# Reshaping a nanobody against a thioredoxin domain-containing protein

A loop leucine, touched by two of the binder's tryptophans, was the landmark of this site on a thioredoxin domain-containing protein from Sphingobacteriaceae. The binder was a nanobody of 115 residues. All structures and binding effects described here were computed, not measured, and may be mistaken.

Target sequence: MFSFISKANSYTQSLHAPVSLQSENPISDTPLKEGDLAPDFTFSANNWLGLIPNVTSVRDIKLRDLYQKPLVVVFYSVYWNGYGINFLKRIEKLQQSIEETANILIVTPEPPRKLLKAFNGYDFTFNFYHDPDQLLAEKFGVFSEEKPTWNLFSGIDTNIPLLSAYVISSAGQISFSHIEDFSGNLPESDLLTAVNEEGRLAS

Starting nanobody: QVQLVESGGALVQPGGSLRLSCAASGFTLNVFLIRWYRQAPGKEREWVAGMWVNSGYISYEDSVKGRFTISRDDARNTVYLQMNSLKPEDTAVYYCNVLYDGNYWGQGTQVTVSS

Backbone model:
Amino acid sequence: MFSFISKANSYTQSLHAPVSLQSENPISDTPLKEGDLAPDFTFSANNWLGLIPNVTSVRDIKLRDLYQKPLVVVFYSVYWNGYGINFLKRIEKLQQSIEETANILIVTPEPPRKLLKAFNGYDFTFNFYHDPDQLLAEKFGVFSEEKPTWNLFSGIDTNIPLLSAYVISSAGQISFSHIEDFSGNLPESDLLTAVNEEGRLAS
Amino acid sequence: QVQLVESGGALVQPGGSLRLSCAASGFTLNVFLIRWYRQAPGKEREWVAGMWVNSGYISYEDSVKGRFTISRDDARNTVYLQMNSLKPEDTAVYYCNVLYDGNYWGQGTQVTVSS
Repeated sequence: MFSFISKANSYTQSLHAPVSLQSENPISDTPLKEGDLAPDFTFSANNWLGLIPNVTSVRDIKLRDLYQKPLVVVFYSVYWNGYGINFLKRIEKLQQSIEETANILIVTPEPPRKLLKAFNGYDFTFNFYHDPDQLLAEKFGVFSEEKPTWNLFSGIDTNIPLLSAYVISSAGQISFSHIEDFSGNLPESDLLTAVNEEGRLAS
Repeated sequence: QVQLVESGGALVQPGGSLRLSCAASGFTLNVFLIRWYRQAPGKEREWVAGMWVNSGYISYEDSVKGRFTISRDDARNTVYLQMNSLKPEDTAVYYCNVLYDGNYWGQGTQVTVSS
């Protein structure tokens, strides 16, 4: 059982077994961390699940177009069950503060009907993106066919993205990363600091 | 099979009111999100109003806030858009949209605000 994935990013390729030169190809097999560049990605307008800013169904939206101010990206799946819901509730607690200076996007492999079922009794109002093939999660290194989630967490039967939160700065760099390993709390003050670029070097 | 049918679009004078309807069939409106969009001639389709079904939370685009009201009638399986104090810039085709097991659109209904 591998519960230490979040601490292995910079030093240990141990999440991914012994180091191999072929494991260093351009596809990331470790989660992105602070200092990394956000990947290129194009969102399909039909997969936007939110009230704002769904402007047009015919225009692709690029990830780089979303971080003109900082962007909080959360990777979630309904198959995290109560752990996933609790994580979203932590983000919801901060939502008003975050949205003063940043945008929030929840990325999920599940379609709206499964989200509706999972969110019964909860009042979430986030923008969601439906990523059924987990392409963005793979580019962030929080999803891998070669290292499925059931090998990392007992009690998970579906290969789902690691439960995680990122901040992309307006300069396109990861300025905050957190992969939930259930040993501690989301570092809320660090997240709030990352979304507030006015106290730091701008872009 | 999921189907959405908008109705109620008309020609109306500035300052007038209309109520648009969106009747759903093939499913109940116990869905993730219900939205209204509009597309004015020569412009991109834009979001107007929306409702998160679970919470009942409702949001409006700024230019229609206070004038338009989204609501639903579960017995009739229908969503409404009440449009008051209509202006010429409200002239558009209005679309109902539902997020359920996919993204579903109606065919649209024309609203024209002109003297």

Residues are numbered sequentially along each chain, not by an antibody convention. The landmark, target Leu51, met binder Trp47 and Trp52. Nearby lay two other target features: a helical stretch from Pro112 to Phe119, and a loop carrying Asp123 and Thr125. Each mutant was made from the best design so far and compared with it.

## Phe32Met and Asp101Gly

Predicted affinity fell with Phe32Met and Asp101Gly. In CDR1, Phe32 had rested against target Leu49, Pro112, Leu115, Leu116, Phe119 and Phe128, while Asp101 in CDR3 touched target Arg113. The mutant could not be placed reliably, so its contacts were unknown. Losing either the rigid ring or the negative charge beside the arginine could have been responsible. Both mutations were discarded.

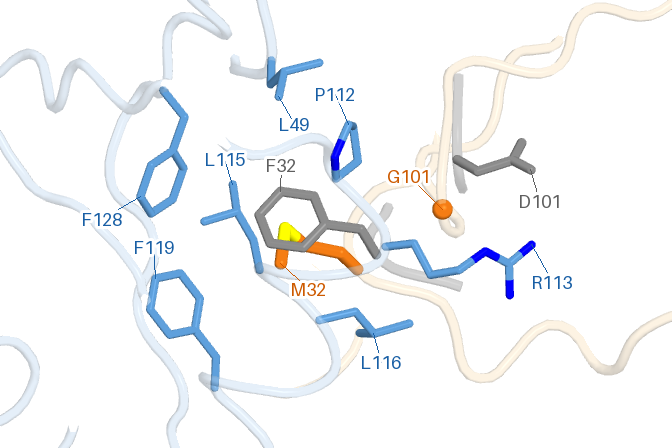
Phe32Met and Asp101Gly near target Leu49, Arg113 and Phe119, with old side chains gray, new ones orange and target residues blue. These views use one predicted model apiece and draw its polar contacts as dashes; only those that persist from model to model count as bonds in the text.

## Asn54Ser and Tyr100His

The Asn54Ser, Tyr100His mutant was predicted to bind much worse and was set aside. Asn54 in CDR2 had hydrogen-bonded to the backbone of target Leu116 and Phe119. Tyr100 in CDR3 had lain against target Arg113, sharing a backbone-to-backbone hydrogen bond with it. No dependable pose emerged, although the smaller replacements may have lacked the reach of the originals.

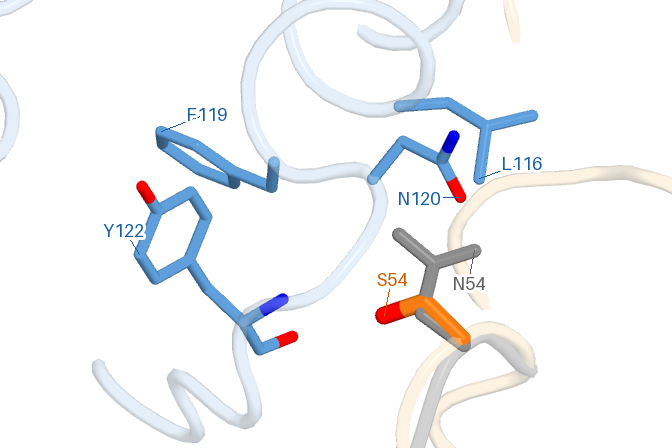
Asn54Ser, laid onto the earlier design's pose, near target Leu116, Phe119 and Asn120.

## Trp52Tyr and Ser55Ala

With Trp52Tyr and Ser55Ala, both in CDR2, predicted binding was improved. Tyr52 kept the tryptophan's packing against target Leu51 and Thr125 and added hydrogen bonds to the backbone of Thr125 and Phe126. Tyrosine offers both a flat ring and a hydroxyl, which plausibly suited this mixture of nonpolar surface and accessible backbone.

Ala55, like the serine, touched target Asp123. Elsewhere, binder Leu33 gained contact with target Leu49, and binder Asn54 lost its bond to target Phe119. The pair was carried forward.

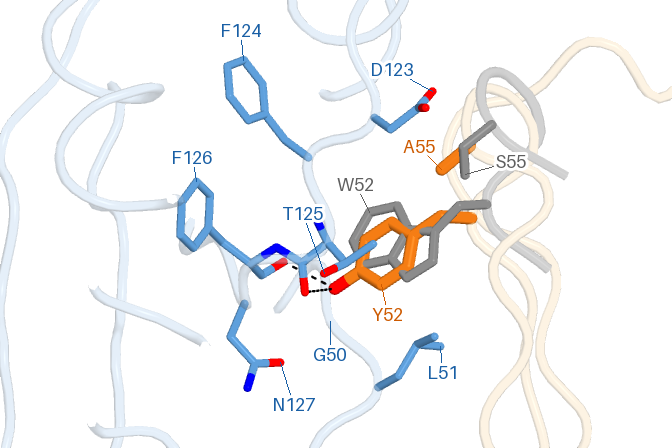
Trp52Tyr and Ser55Ala near target Leu51, Asp123, Thr125 and Phe126.

## Ile34Ala and Ile58Thr

Together, Ile34Ala in CDR1 and Ile58Thr in CDR2 were predicted to be deleterious. Neither position held a steady target contact before or after, so the contacts offered no explanation. Shrinking Ile34 may have disturbed the nanobody's own packing. The mutant was dropped.

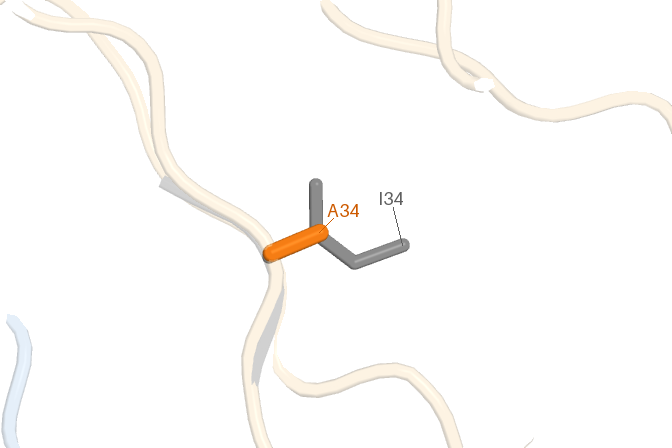
Ile34Ala, with no target residue close enough to be drawn.

## Phe32Ile and Ser59Ala

The modelled interaction became far weaker with Phe32Ile and Ser59Ala, and neither was kept. Ser59 in CDR2 had only grazed target Leu51, whereas Phe32 had contacted a hydrophobic cluster including target Leu115, Phe119 and Phe128. The mutant's pose was uncertain. Isoleucine is nonpolar, but its branched shape may have been a poor substitute for a broad ring.

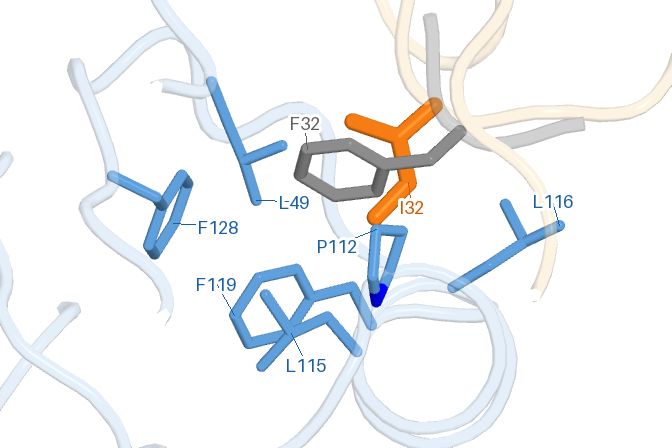
Phe32Ile beside target Leu115, Leu116, Phe119 and Phe128.

## Phe32Leu and Tyr52Trp

Combining Phe32Leu with Tyr52Trp sharply lowered predicted affinity and left no reliable pose. The pair removed the ring facing the target's hydrophobic cluster and the tyrosine bonded to target Thr125 and Phe126. Since the starting design had accommodated Trp52, suspicion fell more on Leu32, though it was not tested alone. Both were rejected.

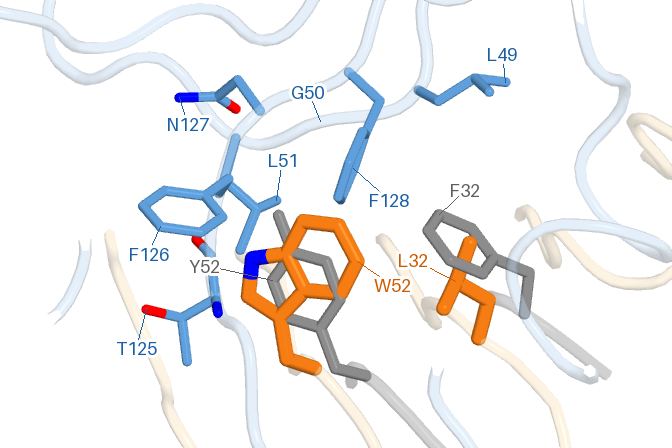
Tyr52Trp and Phe32Leu near target Leu51, Thr125, Phe126 and Phe128.

## Phe32Leu and Tyr52Leu

For Phe32Leu with Tyr52Leu, predicted binding was greatly reduced. This mutant, which could not be positioned with confidence, lacked both aromatic rings and the hydroxyl at position 52. Hydrophobicity alone apparently could not replace the earlier contacts around target Phe119 and Thr125. The best design so far stood.

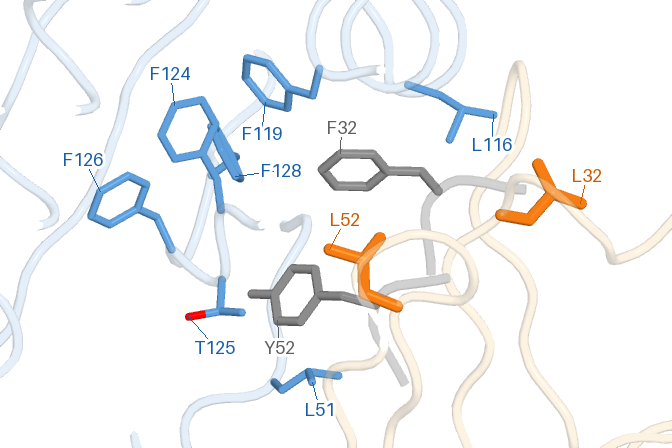
Tyr52Leu and Phe32Leu, laid onto the earlier design's pose, near target Leu51, Phe119 and Thr125.

## Val31Met, Leu33Ile and Tyr52Ala

The triple mutant Val31Met, Leu33Ile, Tyr52Ala was predicted to bind far worse and was abandoned. In CDR1, Val31 had brushed target Leu116, and Leu33 had covered target Leu49, Gly50 and Leu51. Cutting Tyr52 back to a methyl group was the most drastic change, but without a trustworthy pose or single mutants, the cause remained open.

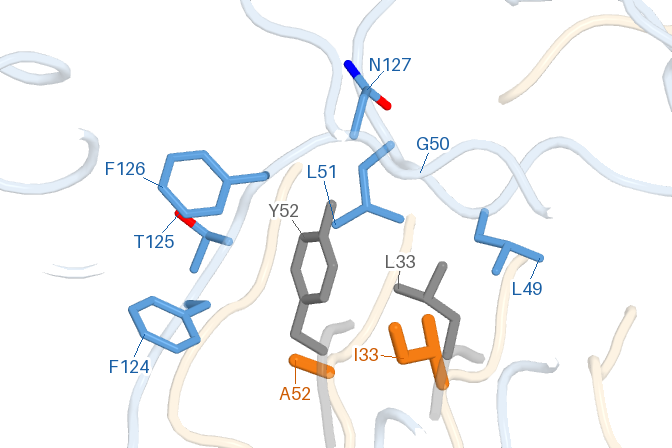
Tyr52Ala and Leu33Ile, laid onto the earlier design's pose, near target Leu49, Leu51 and Thr125.

## Asn54Leu and Leu99Thr

Predicted affinity rose with Asn54Leu and Leu99Thr. By this stage Asn54 only skimmed the target, whereas Leu54 packed against target Leu116 and Phe119. A nonpolar side chain probably matched these hydrophobic residues better than a loosely engaged amide did.

In CDR3, Thr99 kept the contact with target Pro112 but gave up Leu49, and binder Trp47 lost a contact with target Thr56. Both mutations were retained, their separate contributions unknown.

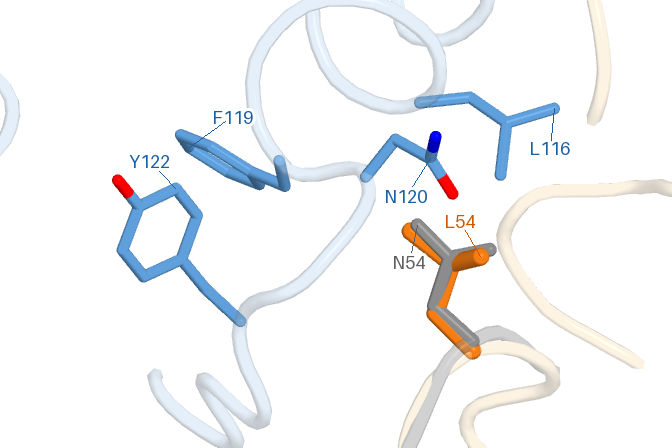
Asn54Leu beside target Leu116, Phe119 and Tyr122.

## Tyr52Phe and Ser59Glu

Tyr52Phe with Ser59Glu was predicted to be strongly deleterious. Phenylalanine kept the ring but lacked the hydroxyl that probably bonded to the backbone of target Thr125 and Phe126. Glutamate introduced a charge where serine had grazed nonpolar target Leu51. Either could explain the result, as the mutant had no well-defined pose. Neither was adopted.

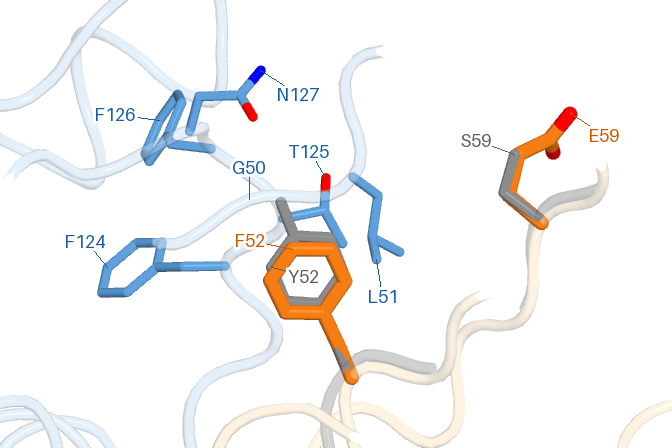
Tyr52Phe and Ser59Glu, laid onto the earlier design's pose, near target Leu51, Thr125 and Phe126.

## Val31Glu and Ala55Tyr

Val31Glu and Ala55Tyr made the modelled interaction much weaker and were discarded. Val31 had lightly touched target Leu116, and Ala55 had sat against target Asp123. No convincing placement was found. A charge beside the leucine, or a bulky ring where a methyl had fitted, may have been hard to accommodate.

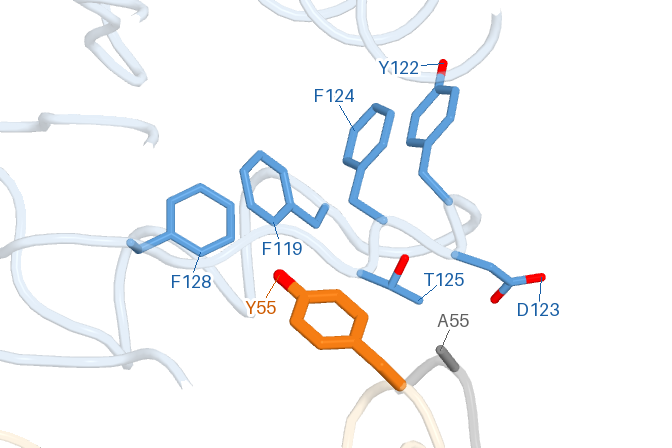
Ala55Tyr near target Phe119, Asp123 and Thr125.

## Thr99Val and Asn103Gln

The CDR3 mutations Thr99Val and Asn103Gln were jointly predicted to be beneficial. Valine preserved the threonine's shape and its contact with target Pro112, while presenting a wholly nonpolar surface to that ring. Gln103 kept the hydrogen bond to the backbone of target Asn46 and added one to that of Trp48, presumably through its longer reach. Binder Tyr52 also gained packing against target Phe126. This became the best design so far.

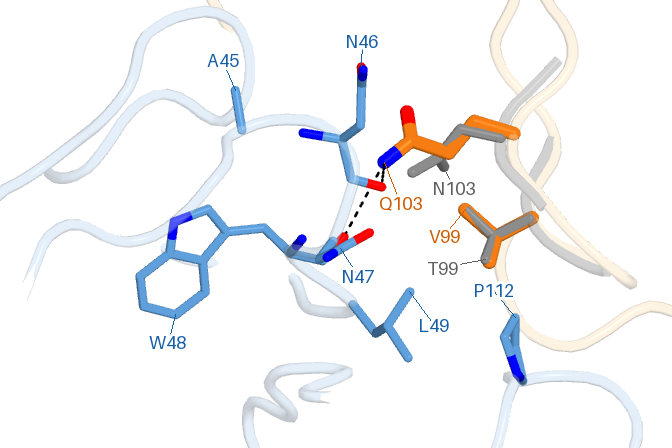
Asn103Gln and Thr99Val near target Asn46, Trp48 and Pro112.

## Tyr57Arg, Ile58Thr and Ser59Phe

A mutant carrying Tyr57Arg, Ile58Thr and Ser59Phe in CDR2 was predicted to bind better. Arg57 took over the tyrosine's contact with target Thr125, and position 58 still had no steady partner. The clearest change was Phe59, which packed against target Leu51 and Thr125, perhaps filling space the serine had left empty. All three were kept, showing that Thr58, earlier part of a discarded pair, was tolerable in this setting.

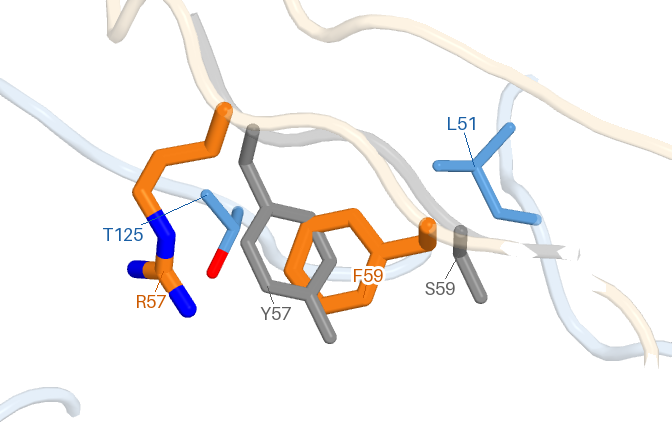
Tyr57Arg and Ser59Phe beside target Leu51 and Thr125.

## Ala55Ser and Phe59Ser

On restoring two original serines through Ala55Ser and Phe59Ser, predicted affinity fell steeply. Ser55 still touched target Asp123, but Ser59 lost target Thr125 and only just reached Leu51. This supported a role for the Phe59 ring, although a cost from the serine at position 55 could not be excluded. The reversions were rejected.

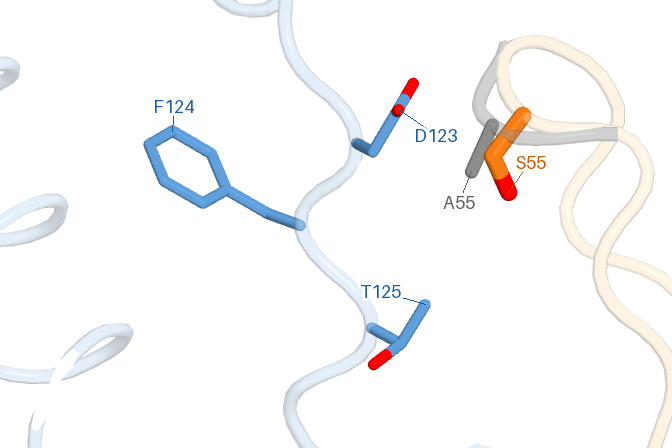
Ala55Ser beside target Asp123, Phe124 and Thr125.

## Leu33Thr and Tyr100Trp

With Leu33Thr and Tyr100Trp, predicted binding was essentially unchanged. Thr33 traded packing against target Leu49 for a hydrogen bond to its backbone and a contact with Leu51. Trp100 only brushed target Pro112 and Arg113, losing the tyrosine's backbone bond and its packing against Arg113 and Leu116.

Meanwhile, binder Tyr52 gained contact with target Gly50 and a bond to the Leu51 backbone, and binder Val99 reached target Leu49. Gains and losses may have cancelled, and the mutant was not adopted.

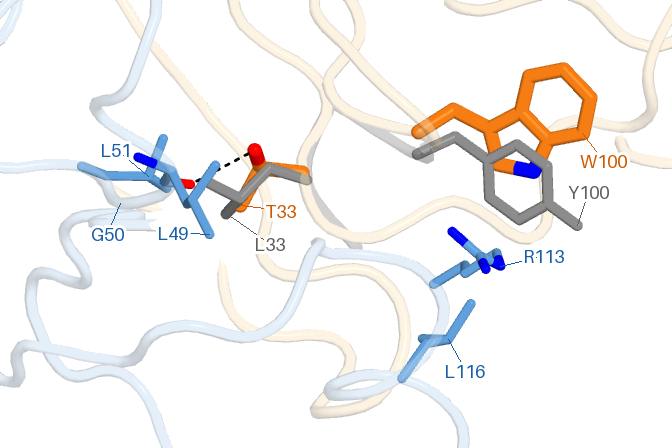
Tyr100Trp and Leu33Thr near target Leu49, Leu51, Arg113 and Leu116.

## The resulting design

The best design overall differed from the start by Trp52Tyr, Asn54Leu, Ser55Ala, Tyr57Arg, Ile58Thr, Ser59Phe, Leu99Val and Asn103Gln. It was predicted to bind far better, with a confidently modelled interface.

Final nanobody: QVQLVESGGALVQPGGSLRLSCAASGFTLNVFLIRWYRQAPGKEREWVAGMYVLAGRTFYEDSVKGRFTISRDDARNTVYLQMNSLKPEDTAVYYCNVVYDGQYWGQGTQVTVSS

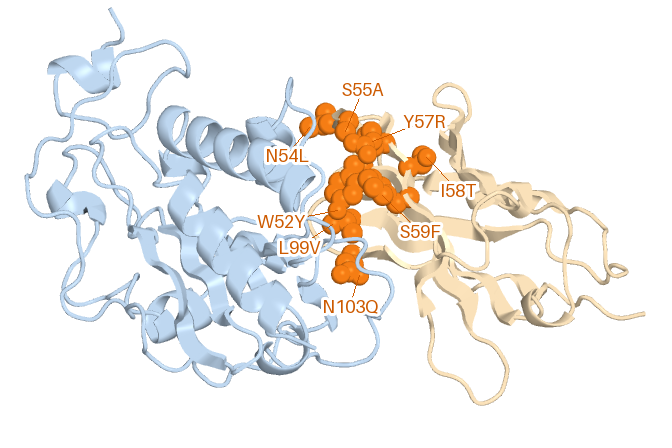
The whole final complex, with the target pale blue, the binder pale orange and side chains that differ from the start as orange spheres.

## What this target wants from a binder

The predictions favored three aromatic binder residues: Phe32 against the target's hydrophobic cluster, Tyr52 with its hydrogen bonds to target Thr125 and Phe126, and Phe59 against target Leu51 and Thr125. Around them, they favored nonpolar Leu54 beside target Leu116 and Phe119, small Ala55 beside target Asp123, and Val99 against target Pro112.

Much of the polar recognition involved the target's backbone, reached by binder Arg35, Tyr100 and the long amide of Gln103. Framework Glu44 added a salt bridge to target Arg59.

The predictions disfavored mutants with an aliphatic residue at binder position 32, a replacement for Tyr52, bulk at 55, or glutamate at 31 or 59. Because mutations always came in groups, these preferences are inferences about each position.